The target is a four-helix bundle protein from the Bacteroidota/Chlorobiota group. Its site lies along the first and last helices, where charged side chains sit beside small hydrophobic patches.

Target sequence: MKENDLLTRTFTFGVNCLKFLRSLPNDPESKLIRFQLGKSATSIGANYEESQAGSSKADFKNKVKIALREARESNFWLRILEKLEGYDSEEFKALLNESAELKNILAAIVNNTKL

Starting nanobody: EVQLVESGGGVVQPGGSLRLSCAASGFTSSSKDMYWYRQAAGIERELIASILKVGFTWYVDSVKGRFTISRDNSENTMYLQMNSLRAEDTGLYYCARYRTMKDSSGFVSLETKYYWGQGTLVTVSS

Folding the sequences together gives this model.
Amino acid sequence: MKENDLLTRTFTFGVNCLKFLRSLPNDPESKLIRFQLGKSATSIGANYEESQAGSSKADFKNKVKIALREARESNFWLRILEKLEGYDSEEFKALLNESAELKNILAAIVNNTKL
Amino acid sequence: EVQLVESGGGVVQPGGSLRLSCAASGFTSSSKDMYWYRQAAGIERELIASILKVGFTWYVDSVKGRFTISRDNSENTMYLQMNSLRAEDTGLYYCARYRTMKDSSGFVSLETKYYWGQGTLVTVSS
């Protein structure tokens, strides 16, 4: 049985973002952010999980780079929401913090994976 | 029962060094991704360093080149070697391990996503 904290962590982030996004209103800017953040947040875990199935170090690194890009994008959309009024709940702050931490963790993996 | 106990904090002059320890019980420290946080007065906890199960490390920019995270598997202990300490490094230092279980509410906060130690105080002053 393979233990992997980051698989669980990235999956949980995607789910929690989708739950949060249910609360956004239906105005045009909120619909844009709901779609873009929903896509990027769930793609982190999807790409990290795919990296675990790879057969080479180069393939692993490439898949984690994609997950990193998605984490950076998710952090970006959450920072945009932070600048809009009304997004200051404990739930929101936790997601914003987690996106930054996932970005840093995935960057460490990319930077330390030498080909 | 998972427990984390930090030690090694103290008072040191600017430019000085300290080594913090995080003794783990209830799990094997080297089998988990582990983290160091710090908290200055009036500020939220800040992630400053991590060491992944595979040994990869990450540091926040403000401590890169000055702090080194490591493990001693024979002691089930994680360390943070802090060199060239500055006044802004003053704060309460925590070690942490990610939790793999969801809470019944389904909500994950900074407080609930980790097992935390009790913290060790580092004061950098002349």

All structures and binding effects were computed rather than measured. Numbering is sequential along each chain, with no antibody scheme applied.

In the starting model, the binder's Y35, Y37, Y98, K113 and Y114 gathered around target R9 and E101. From CDR2, L52, F56 and W58 covered the last helix between target N104 and N112, while K32 of CDR1 paired with target E3 and D5. This nanobody was the first working design.

Step 1, Y98F: predicted binding deteriorated versus the working design. In CDR3, Y98 had rested against target R9, and the variant could not be placed with confidence. Phenylalanine lacks only the hydroxyl, so that group probably mattered in these polar surroundings.

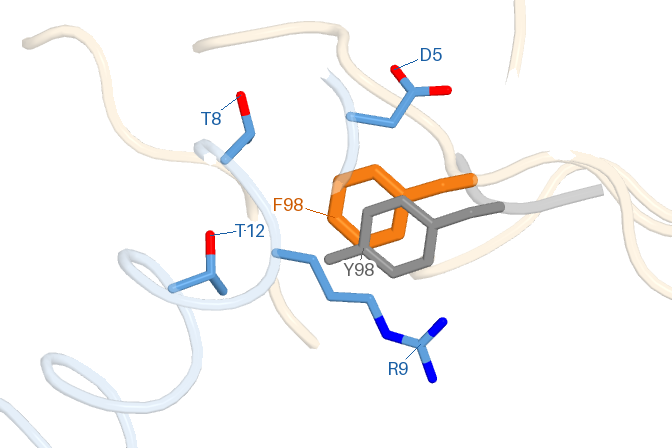
Y98F, with the old side chain in gray, the new one in orange and target D5, T8, R9 and T12 in blue. Each close-up shows one of several predicted models, with close polar atoms joined by dashes; the text goes by what most predictions agree on, which may be fewer bonds.

If V108I went ahead in step 2, the working design was expected to remain by far the better binder. This CDR3 valine only grazed target T12, N16 and A94. There may have been no room for another carbon, but such light contacts and an uncertain pose for the variant left the loss unexplained.

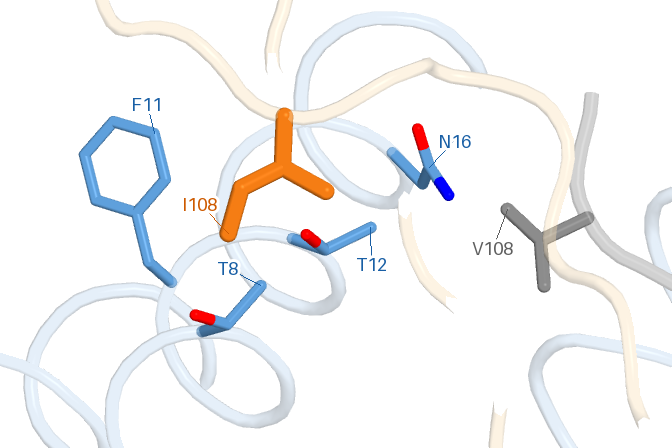
V108I laid onto the earlier design's pose, with target T8, F11, T12 and N16.

In step 3, our model estimated that Y114R diminished binding. The CDR3 tyrosine had hydrogen-bonded to both target R9 and E101, as a hydroxyl can by accepting and donating. Arginine only donates and would bring positive charge toward R9, a plausible cost, although no reliable pose emerged.

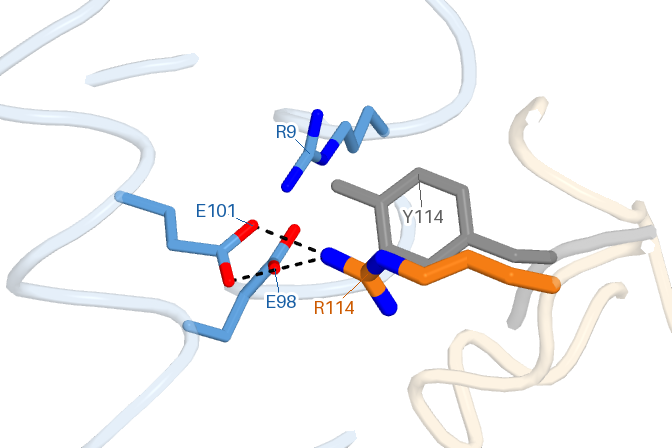
Y114R beside target R9, E98 and E101.

Step 4, Y114E: computed binding fell far below that of the working design, again without a dependable pose. Glutamate is shorter than tyrosine and could repel target E101. With both charges disfavored, bridging target R9 and E101 seemed to call for a long, neutral, polar side chain.

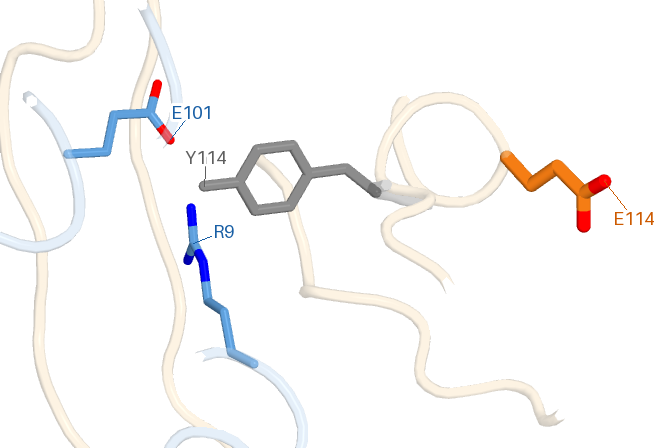
Y114E laid onto the earlier design's pose, with target R9 and E101.

Had Y98Q been adopted in step 5, the working design would have been much the better predicted binder. Glutamine kept some polarity but gave up the ring that lay against target R9. Its placement was uncertain, but a larger loss than with phenylalanine suggested that the flat aromatic face counted too.

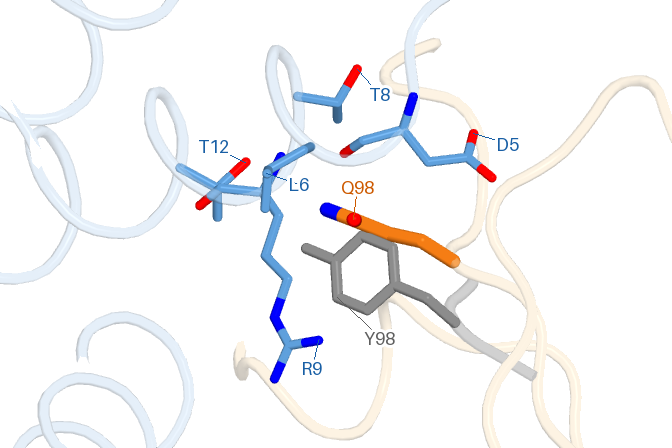
Y98Q among target D5, L6, T8, R9 and T12.

For step 6, the model estimated that T100H left binding about the same. Threonine in CDR3 had brushed target D5 and T8, whereas histidine settled against T8. Meanwhile binder K32 lost its salt bridge to target E3, perhaps cancelling any gain, and the threonine stayed.

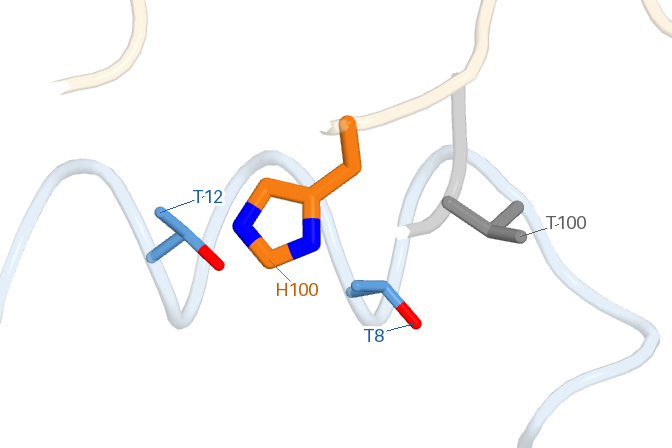
T100H near target T8 and T12, with the old binder laid onto the new pose.

Step 7, Y98G: modelled binding deteriorated sharply versus the working design. Glycine left no side chain to meet target R9 and may have loosened the base of CDR3. No trustworthy pose was found, but the result fitted a preference for the whole tyrosine, ring and hydroxyl together.

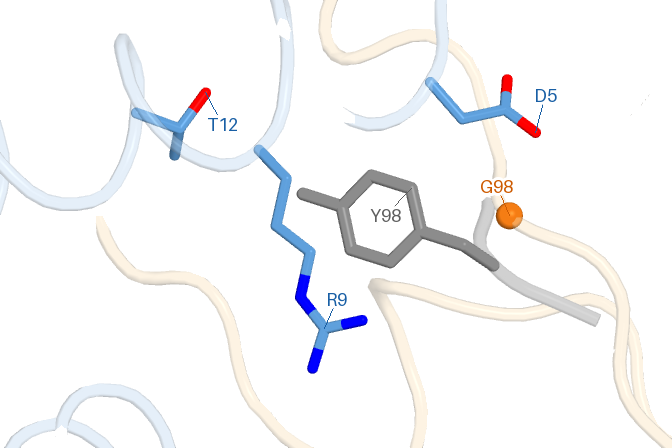
Y98G with target D5, R9 and T12.

With F56V in step 8, the working design was predicted to be outperformed by a wide margin. The CDR2 phenylalanine had lain on target I109 and N112, and valine kept both while reaching A108. A compact, branched side chain probably fitted closer to the helix beside that small alanine. Hydrogen bonds from the binder's T57 backbone to target N112 and from binder K113 to target N97 were lost, apparently at an affordable price. F56V was carried forward.

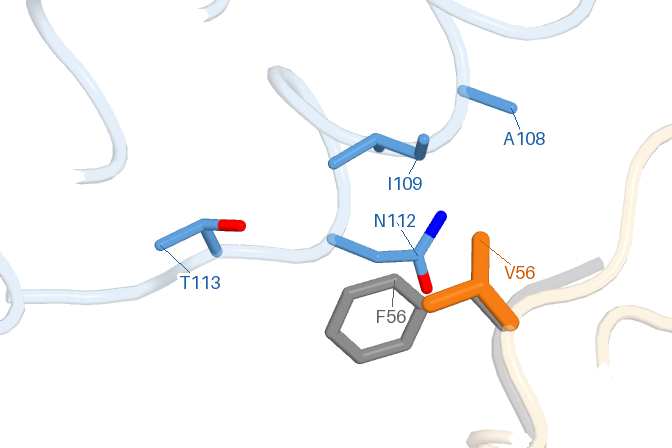
F56V against target A108, I109, N112 and T113.

In step 9, the model estimated that K32Y, V56I and W58L together greatly diminished binding. Tyrosine traded the salt bridges with target E3 and D5 for simple packing against D5. In CDR2, I56 still met target A108, I109 and N112, and L58 still met N104 and A108, while the binder's S105 backbone gained a hydrogen bond to target K19. The lost charge pairing was the most visible change, but this step alone could not apportion blame.

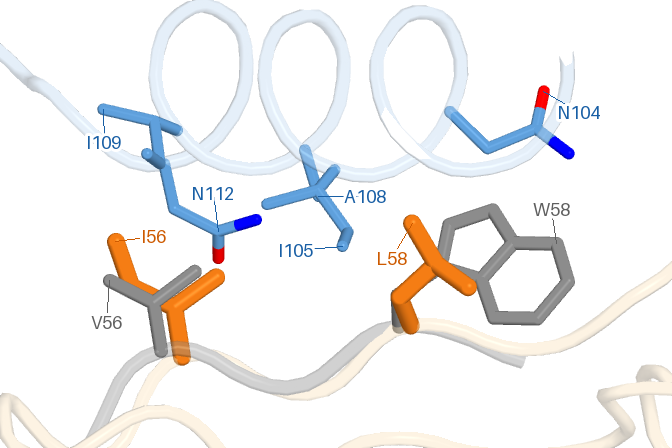
V56I and W58L with target N104, I105, A108, I109 and N112.

Step 10, K32L: predicted binding dropped steeply versus the working design. Leucine touched target D5 but could not replace the lysine's salt bridges to E3 and D5. A greasy side chain was presumably a poor partner for this acidic end of the helix.

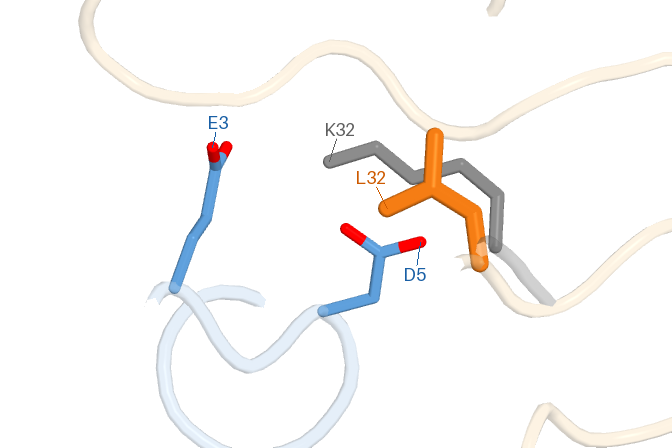
K32L beside target E3 and D5.

If S104Y went ahead in step 11, the working design was expected merely to be matched. The CDR3 serine had hardly reached target K19, whereas tyrosine lay on F11 and T12 and made a backbone hydrogen bond to K19. Binder Y98 also picked up target D5, and binder K113 regained target N97. Why these added contacts brought no clear benefit was not evident, and the substitution was not kept at this step.

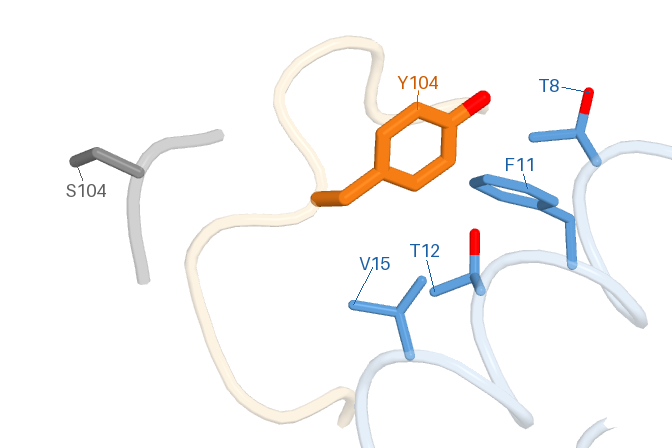
S104Y with target T8, F11, T12 and V15, the old binder laid onto the new pose.

For step 12, our model estimated that K102D made essentially no difference to binding. Neither side chain at this CDR3 position held a lasting contact with the target, which probably explained why a charge reversal was tolerated. The lysine stayed.

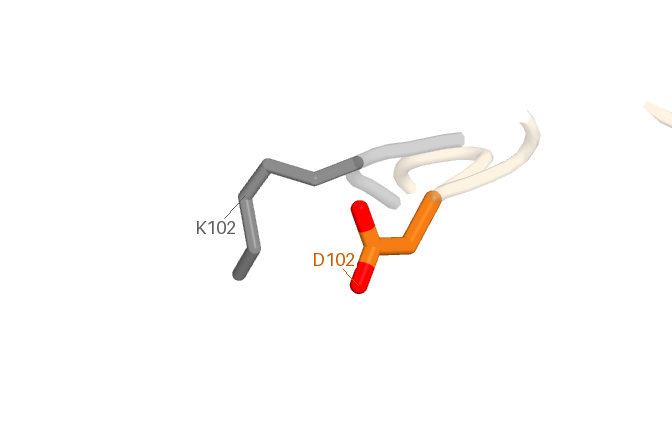
K102D, with no target residue close enough to be drawn.

Step 13, K32Y alone: computed binding deteriorated versus the working design. As with leucine, contact with target D5 replaced the salt bridges to E3 and D5, though the more polar tyrosine seemed less costly. The loss was also smaller than in step 9, suggesting that V56I, W58L or both had added to the damage there.

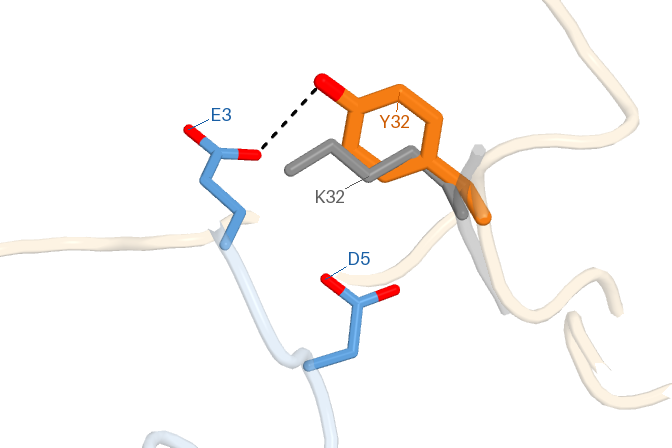
K32Y beside target E3 and D5.

Once T100P was made in step 14, the working design was outperformed in predicted binding. Proline, like threonine, only skimmed target T8, but binder M101 now leaned on target T12 and binder K113 recovered its hydrogen bond to target N97. Since histidine's closer contact had not helped, proline probably acted by restricting the CDR3 backbone and positioning its neighbors. T100P joined F56V in the working design.

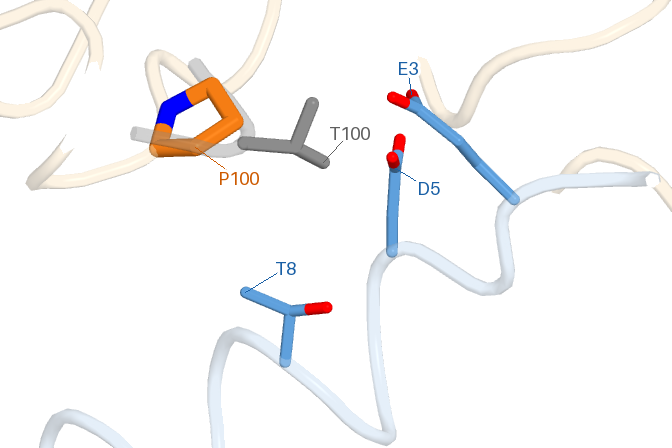
T100P near target E3, D5 and T8.

In step 15, the model estimated that M101P, S104Y and S109L together boosted binding. P101 gave up the methionine's packing on target T12, retaining only a light touch there and at T8. Where S104 had held no stable contact, tyrosine covered target F11, T12 and V15, hydrogen-bonded to T12 and made a backbone hydrogen bond to K19. S109 had just grazed target A94, whereas leucine rested on E90. Binder F107 also settled against target N16, F20 and E91.

CDR3 thus spread across both helices. Because S104Y had been neutral in an earlier background, the prolines may have shaped a loop that could exploit it, but no single substitution could be credited. All three were carried forward.

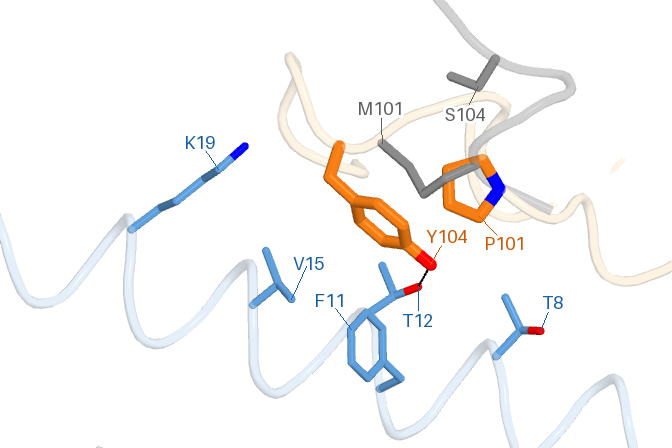
S104Y and M101P with target T8, F11, T12, V15 and K19, the old binder laid onto the new pose.

Step 16, D33T, S105G and V108S: modelled binding fell far behind the working design, and the pose became uncertain. D33 in CDR1 had made a backbone hydrogen bond to target D5 despite their like charges. In CDR3, S105 had lightly touched target K19, and V108 had sat on T12 with a backbone hydrogen bond to N16. Any relief of repulsion may have been outweighed by a floppier loop and lost valine packing, though the effects could not be separated.

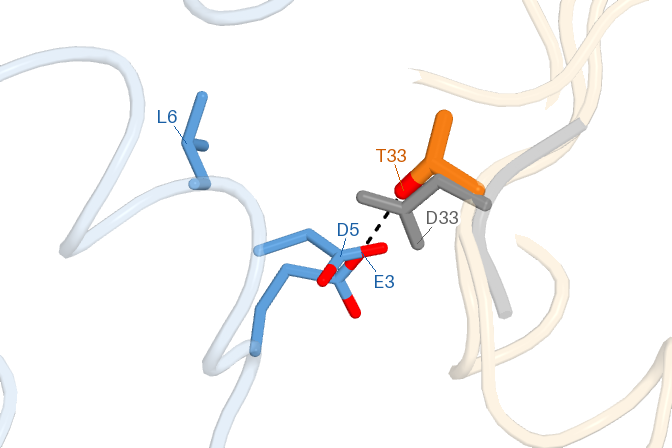
D33T near target E3, D5 and L6.

Had W58L, Y104I and F107Y gone ahead in step 17, the working design would have remained the better predicted binder. L58 kept target N104 but exchanged A108 for I105. I104 preserved the tyrosine's packing and backbone bond, but not its hydrogen bond to target T12. Y107 left target L95, gaining K19 and a hydrogen bond to the F20 backbone. Elsewhere, the binder's S105 backbone bonded to target K19, while binder Y35 lost target I105 and binder V108 lost target T12. The new polar contacts apparently did not repay the lost packing, but no one substitution could be blamed.

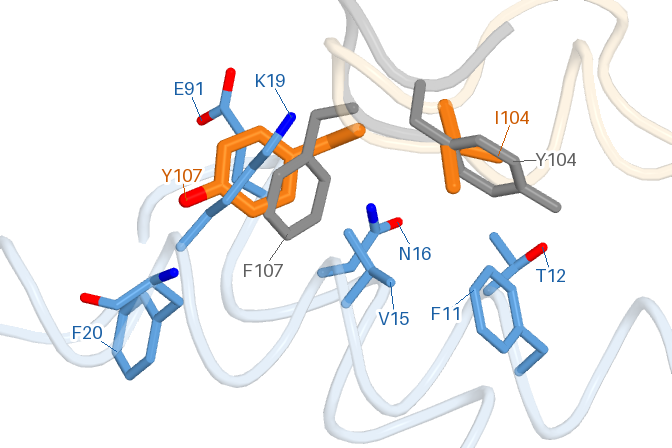
F107Y and Y104I with target F11, T12, V15, N16, K19, F20 and E91.

The best design was that of step 15, carrying F56V, T100P, M101P, S104Y and S109L. It was predicted to bind far better than the start, and its interface was modelled with confidence.

Final sequence: EVQLVESGGGVVQPGGSLRLSCAASGFTSSSKDMYWYRQAAGIERELIASILKVGVTWYVDSVKGRFTISRDNSENTMYLQMNSLRAEDTGLYYCARYRPPKDYSGFVLLETKYYWGQGTLVTVSS

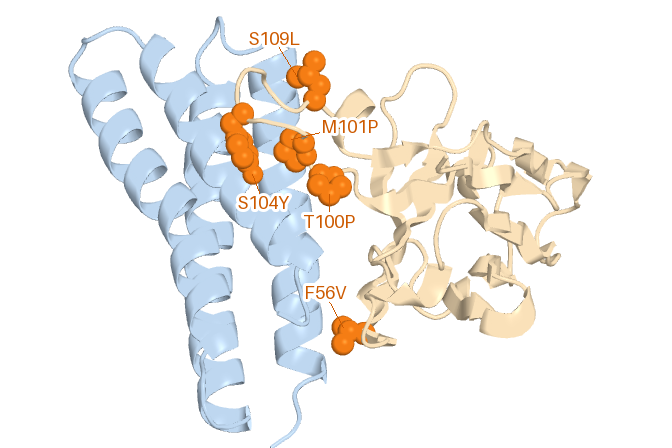
The whole final complex, with the target in pale blue, the binder in pale orange and the side chains that differ from the start as orange spheres.

Taken together, the predictions favored a polar center with close packing on either side. Around target R9 and E101, that meant tyrosines at binder positions 98 and 114, supported by Y35, Y37 and the salt bridges of K113. Over target A108 to N112, a compact valine at 56 was preferred to phenylalanine, with binder L52 and W58 alongside. On the other flank, the favored CDR3 had prolines at 100 and 101, Y104 over target F11 and V15, F107 between the helices, V108 on target T12 and L109 against target E90.

The predictions argued against charge at binder position 114, trimming Y98, enlarging V108, and the combinations that shrank W58. They also preferred lysine to leucine or tyrosine at 32, near the target's acidic N-terminus, although its salt bridges were not among the final model's contacts. Extra contacts alone were a poor guide, since the gains appeared to come from side chains that fitted the helices and a loop shaped to present them.